The target, an HTH LytTR-type domain-containing protein from Bacteroidota: MILQNHFWGYINVKIFICNKMSEIISKTKLEINEFNQDKIMYIQAKKNYIYIKRVDNNVLIIKQTLEKIERDLENKKFIKTHKSFLVNCTCILNYSKKTCCVTLTSGEKIPVSRRQKGCVLDLASNSSIAIT

The starting design, a 92-residue minibinder: EDGDLDPDYYVIDINRNPKKKIHRITITINYREDGKPRWIRIIPEVDINDDDDVRDVEDDVRELLRKKFPKRERDKIVFHLRRAVNIAREQQ

Folding the sequences together gives this model.
Amino acid sequence: MILQNHFWGYINVKIFICNKMSEIISKTKLEINEFNQDKIMYIQAKKNYIYIKRVDNNVLIIKQTLEKIERDLENKKFIKTHKSFLVNCTCILNYSKKTCCVTLTSGEKIPVSRRQKGCVLDLASNSSIAIT
Amino acid sequence: EDGDLDPDYYVIDINRNPKKKIHRITITINYREDGKPRWIRIIPEVDINDDDDVRDVEDDVRELLRKKFPKRERDKIVFHLRRAVNIAREQQ
Repeated sequence: MILQNHFWGYINVKIFICNKMSEIISKTKLEINEFNQDKIMYIQAKKNYIYIKRVDNNVLIIKQTLEKIERDLENKKFIKTHKSFLVNCTCILNYSKKTCCVTLTSGEKIPVSRRQKGCVLDLASNSSIAIT
Repeated sequence: EDGDLDPDYYVIDINRNPKKKIHRITITINYREDGKPRWIRIIPEVDINDDDDVRDVEDDVRELLRKKFPKRERDKIVFHLRRAVNIAREQQ
């Protein structure tokens, strides 16, 4: 099933593909609330893409640099644990010195680089993050 | 290793930015994981008139989806991405 949408001289193409017989109409738009920082668990750089893992386990993948994302984020809500990772501070349960990882509320483990270890330890000293 | 999940449905949308040569492609894949609804949304920017750029996006989509969907499903998504690009080219 193919849908087309035209706007003021723009070329818009929309193709809907359903693997199940029920027709499911999505009205989801890319909106500012989907990039809402409170809904982001962590952000990972992968090659030329940024993988944004949300607290609801949904994933947004955009072509962007981590440096630009860092500039756009509020400084106090995210900590850089590794050159490729930004983590929502409120989603960190603990930091393991043995494995050099933080564990998130999802159970996921995110690496902490040697350079960023001090920052993670400072965060933990001012919060409820357990050090193990 | 390749994922084994099946998409329930997906939408491929191509929009022009009149101030830029680059098109925004939005690929939204709705699926289930452990019985719960999930989505993945990939938003590459590409010059749809540059065949190398389009091929790079196709390769990126395959790799970005490798851990969730098997090769057969990834190939279907990319086939429809190519169809969307071709339709957009014909409308120019």

At the outset, binder strand 1 pairs with the target loop spanning V13 to N19, and binder helix 2 lies against that loop. Binder strand 3 pairs with the target strand at V59 and I61, while helix 1 meets target Y49. All structures here are computed, and effects on binding are estimated from them rather than measured. Each candidate edits the reference, the best binder so far.

What does I43M do on strand 3, where I43 packs against target L60 and I62 and pairs its backbone with I61?

Result: Predicted binding is about the same, and the reference stays. Methionine keeps these contacts, so either hydrophobic side chain seems to serve.

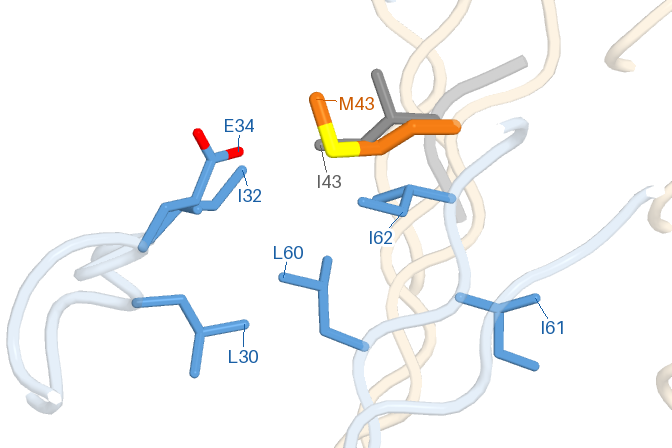
I43M, with the old side chain gray, the new one orange, and target residues including L60, I61 and I62 blue. In every panel, a dashed line is a polar contact in that particular model; some don't hold up in repeat predictions, and the text doesn't count them.

On helix 1, D60 rests against target Y49 and hydrogen-bonds to it. How does D60W fare?

Result: It is predicted to bind worse and is dropped. Tryptophan touches target Y49, I61 and K63, but the hydrogen bond disappears and binder P44 leaves Y49. Added bulk apparently cannot make up for those losses.

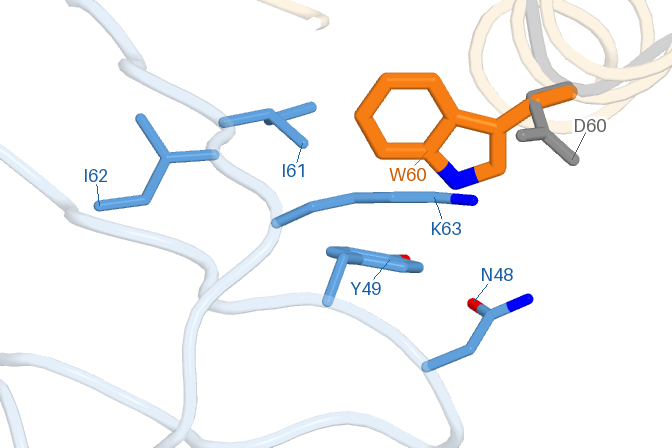
D60W near target Y49, I61 and K63, with the old binder overlaid on the new pose.

On strand 3, W39 lies against target R54, N58 and V59, with backbone hydrogen bonds to the latter two. What follows from W39F?

Result: The edit is predicted to weaken binding greatly. Phenylalanine keeps the backbone bonds and touches target N58 and L60, but no longer packs against R54 or V59. The larger indole probably provides that reach, and W39 stays.

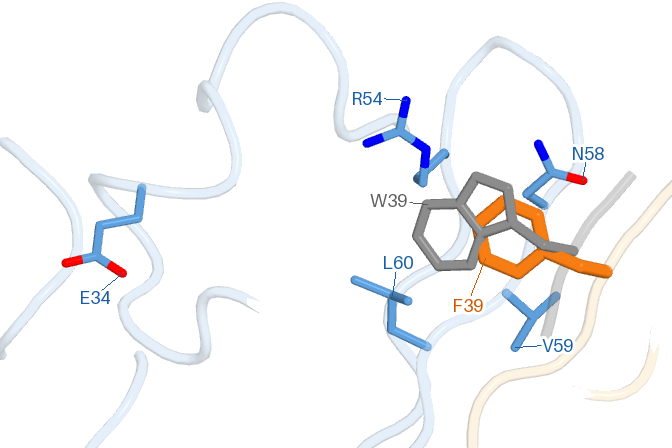
W39F among target R54, N58, V59 and L60.

Binder R38 touches target N57, just beside the patch that W39 covers. What happens with R38E/W39Y?

Result: This candidate is predicted to bind far more weakly and is discarded. E38 adds a hydrogen bond to target N57 and Y39 adds one to E34, yet packing against R54 and V59 is again missing. Losing the indole may be the cause, though R38E could contribute.

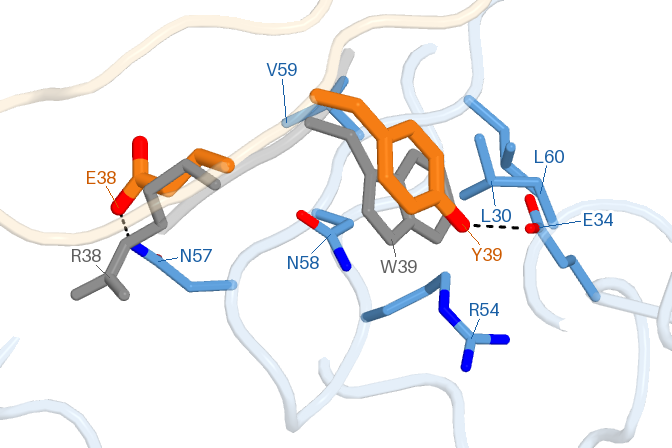
R38E/W39Y near target E34, R54, N57 and N58.

R16 on strand 1 contacts target I11, while R83 on helix 2 only grazes target I2 and I15. How does R16K/R83Y compare?

Result: The pair is predicted to destabilize the complex, so neither edit is kept. K16 adds a backbone bond to target I11, and Y83 settles against I2 and I15. These gains do not explain the decline.

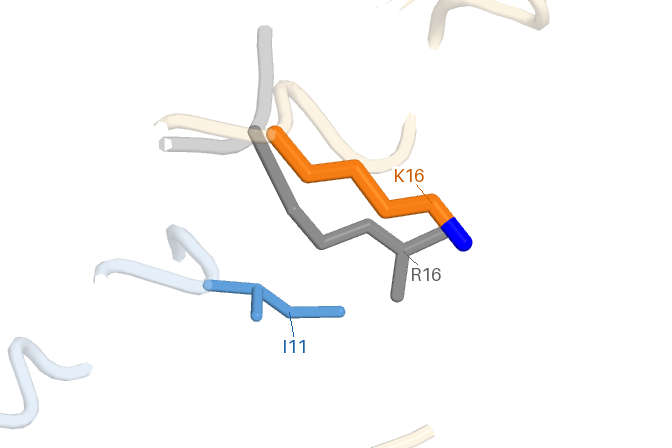
R16K beside target I11.

What is the effect of P44M, at a strand 3 position that touches target Y49?

Result: It is predicted to strengthen binding and enters the reference. M44 still touches Y49, while binder I43 gains a backbone bond to target K63 and loses its packing against I62. Removing proline's constraint plausibly lets the strands pair further.

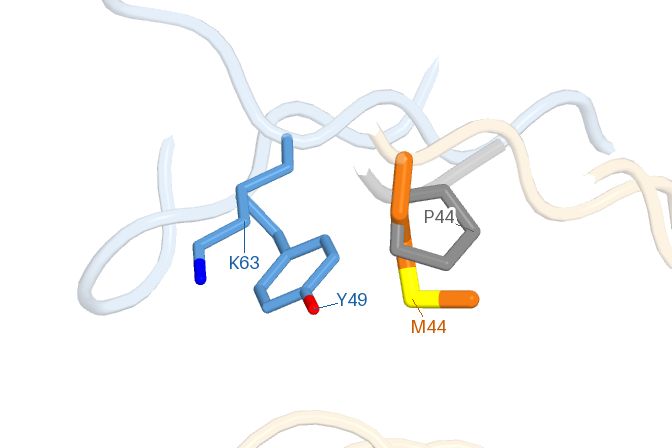
P44M with target Y49 and K63.

On strand 1, D8 shares a backbone hydrogen bond with target N19. What does D8L do?

Result: Binding is predicted to be essentially unchanged, and D8 stays. Leucine makes the same bond, which suggests that the backbone matters more here than the side chain.

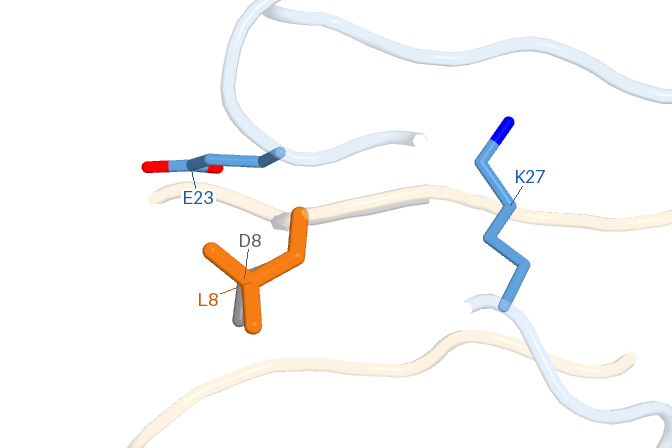
D8L with target E23 and K27.

L64 on helix 1 sits against target Y49, Y51 and I61. How does L64I fare?

Result: This candidate is predicted to bind more tightly and becomes the reference. Isoleucine touches the same residues, while binder R41 loses its salt bridge to target E34. Branching closer to the backbone may fit this hydrophobic patch better, but the contacts alone do not show why.

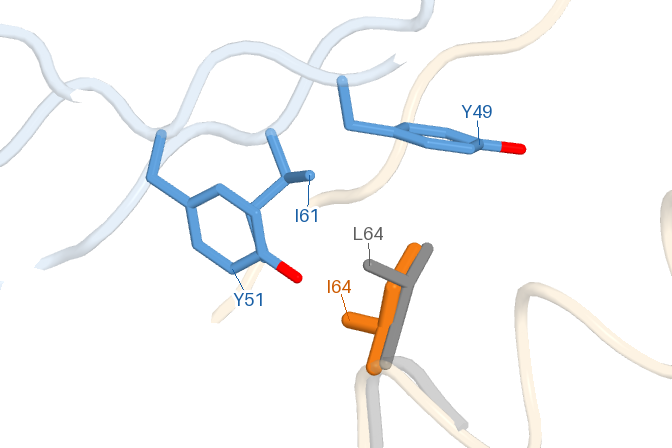
L64I against target Y49, Y51 and I61.

What comes of H80I on helix 2, where H80 leans on target I17?

Result: Predicted binding hardly moves, so the edit is left out. Isoleucine reaches target I15 as well as I17, but the extra hydrophobic contact seems to add little.

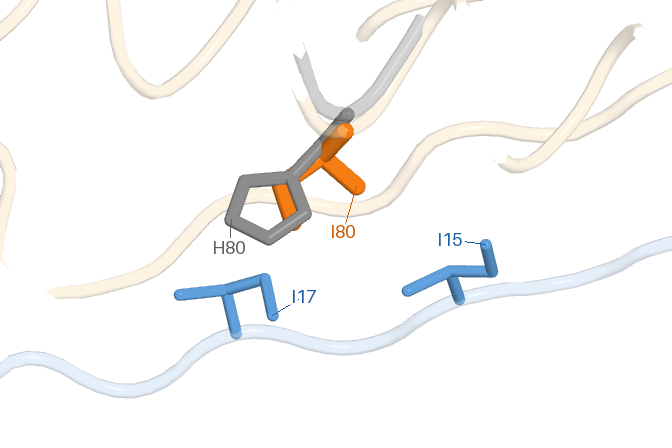
H80I beside target I15 and I17.

I14 on strand 1 forms backbone bonds with target N12 and V13, and I87 on helix 2 packs against that same V13. What does I14V/I87K do?

Result: The pair is predicted to stabilize the complex, and both edits join the reference. The pose shifts, leaving V14 only brushing target F16, I17 and C18, and K87 brushing I15. Binder N15 gains contact with target I24, while binder P7 and D8 lose their bonds to N19 and binder Y9 leaves C18. The benefit may come from the repositioning, and neither edit can be credited alone.

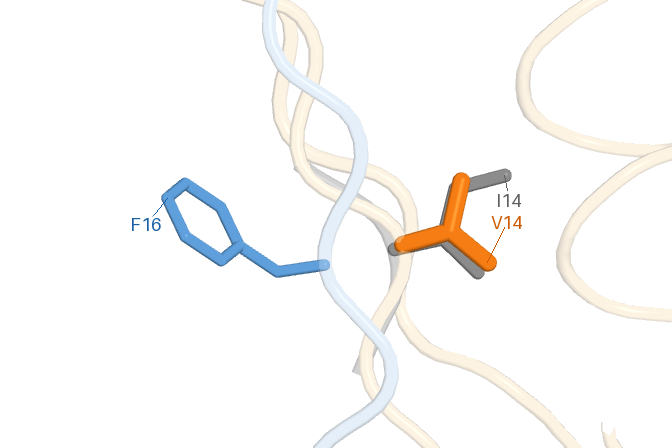
I14V near target F16, with the old binder overlaid on the new pose.

Binder W39 now covers target R54, N58, V59 and L60. What happens with W39G?

Result: The candidate is predicted to bind more weakly and is set aside. It adopts a different pose, keeping the backbone bonds to target N58 and V59 but none of the indole's packing. Strand pairing alone appears insufficient here.

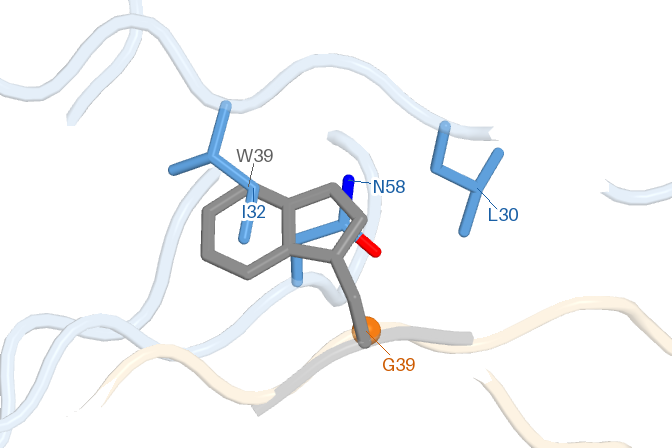
W39G near target L30, I32 and N58, with the old binder superposed on the new pose.

In the reference, I64 contacts target Y49 and I61. How does I64R compare?

Result: It is predicted to destabilize the complex severely, and I64 stays. In a different pose, arginine touches target Y49 and Y51 and hydrogen-bonds to Y51, but loses I61. A long, charged side chain probably suits this hydrophobic patch poorly.

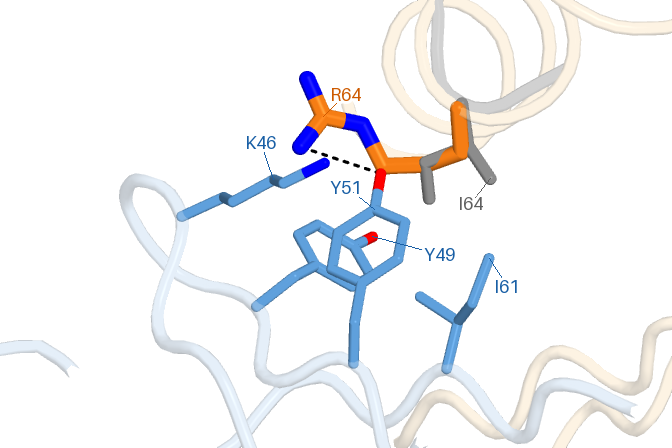
I64R near target Y49, Y51 and I61, with the old binder overlaid on the new pose.

D13 on strand 1 lightly touches target K14 and F16, and binder D60 still hydrogen-bonds to target Y49. What follows from D13N/D60A?

Result: This pair is predicted to bind far worse and is dropped. The pose changes, N13 packs against target K14, and A60 touches Y49 without a hydrogen bond. As with D60W, that missing bond is a likely cause, although D13N is not tested separately.

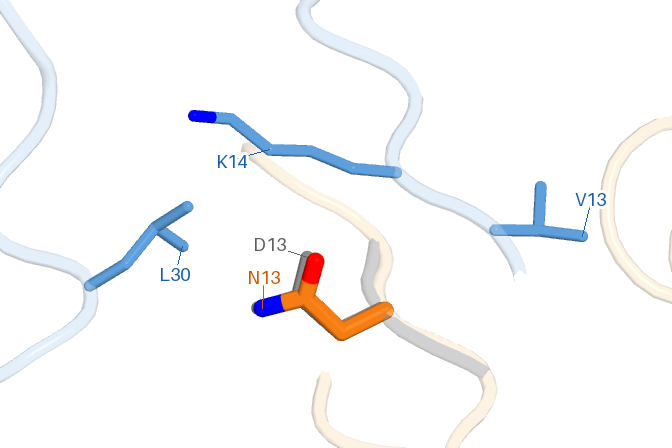
D13N near target V13, K14 and L30, with the old binder superposed on the new pose.

What does I12V do on strand 1, where I12 makes only glancing contact with target K14 and I15?

Result: Predicted binding stays about level, and the reference holds. The pose shifts, giving V12 a backbone bond to target I15 while binder N15 leaves target I24. Gain and loss may cancel.

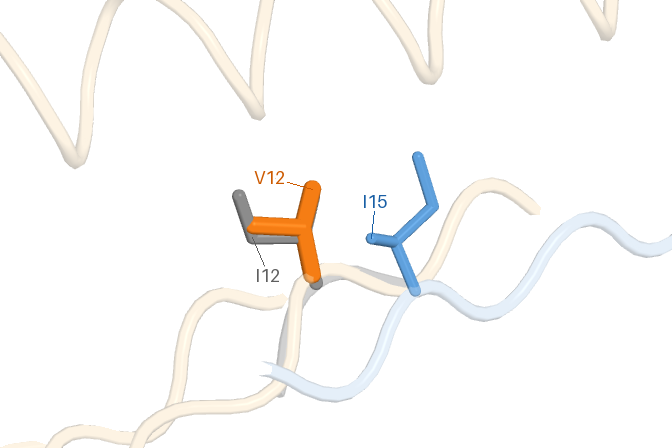
I12V beside target I15, with the old binder overlaid on the new pose.

Binder R16 now hydrogen-bonds to target N19, whereas P70, in a binder loop, has no lasting target contact. How does R16Y/P70S fare?

Result: It is predicted to bind about as well and is not adopted. In a shifted pose, Y16 pairs its backbone with target I11. Binder P7, D8 and Y9 recover their contacts at target N19 and C18, while binder N15 loses I24, apparently an even exchange.

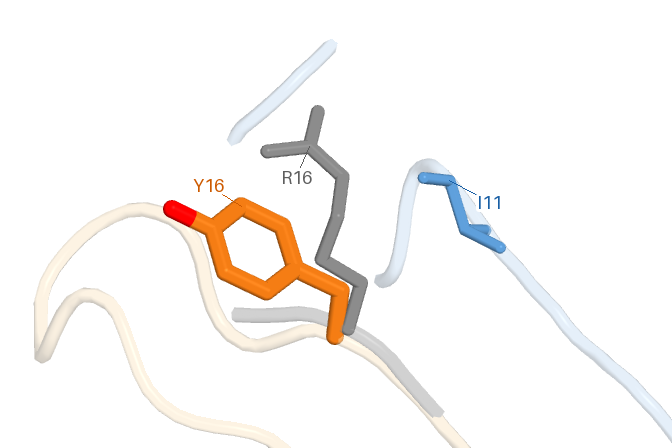
R16Y beside target I11, with the old binder superposed on the new pose.

With binder R16 bonded to target N19 and A88 on helix 2 touching target I17, what does R16Y/A88V do?

Result: Little change in binding is predicted, and neither edit is kept. The pose differs, with Y16 skimming target G9, Y10 and N12 and V88 resting on V13. This target loop seems to accept several comparable arrangements.

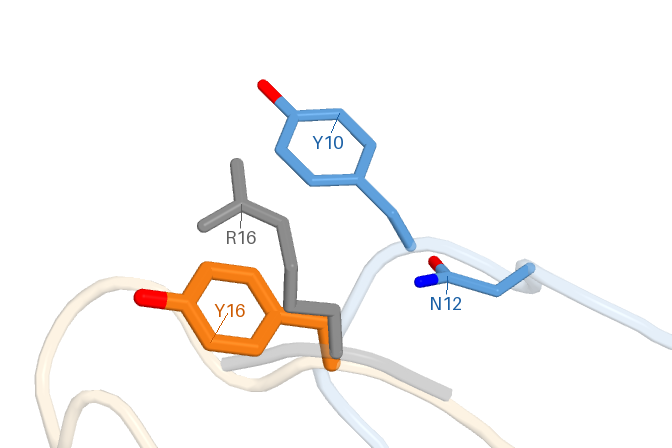
R16Y near target Y10 and N12, with the old binder overlaid on the new pose.

Binder D8 now lacks a consistent target contact, and binder H80 hydrogen-bonds to target Q4. What is the effect of D8E/H80Y?

Result: Predicted binding is much the same, so the reference stands. As the pose shifts, E8 forms a backbone bond with target N19 and Y80 packs against I17 instead of bonding to Q4. These contacts may simply trade off.

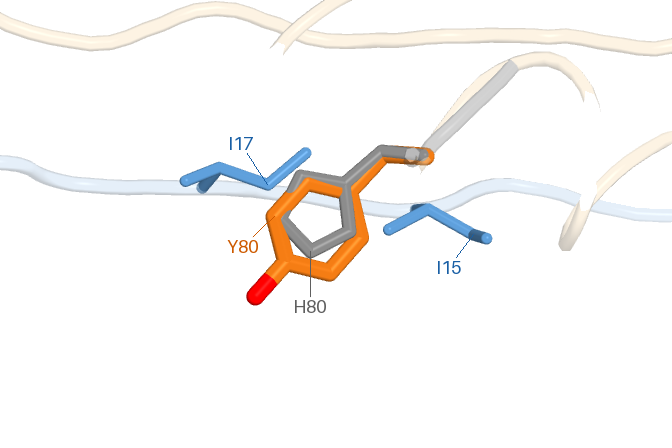
H80Y near target I15 and I17, with the old binder superposed on the new pose.

The best design overall carries I14V/P44M/L64I/I87K and is predicted to bind far better than the start: EDGDLDPDYYVIDVNRNPKKKIHRITITINYREDGKPRWIRIIMEVDINDDDDVRDVEDDVREILRKKFPKRERDKIVFHLRRAVNKAREQQ

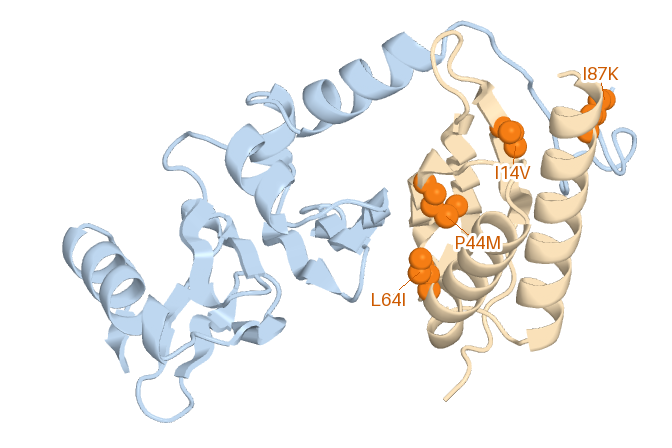
The final complex, with the target pale blue, the binder pale orange and the side chains of I14V/P44M/L64I/I87K as orange spheres.

Against this target, the predictions favor a binder strand whose positions 39, 41 and 43 pair with target V59, I61 and K63. Position 39 does best as tryptophan, reaching target R54 and V59. Position 43 accepts isoleucine or methionine, and 44 prefers methionine to proline. Around target Y49, they favor a hydrogen-bonding aspartate at binder position 60 and a compact, hydrophobic isoleucine at 64.

Strand 1 and helix 2 appear more tolerant, with binder V14 and K87 favored as a pair. The predictions argue against shrinking W39, putting arginine at 64, giving up the hydrogen bond from D60, or combining K16 with Y83, even when such edits create new contacts.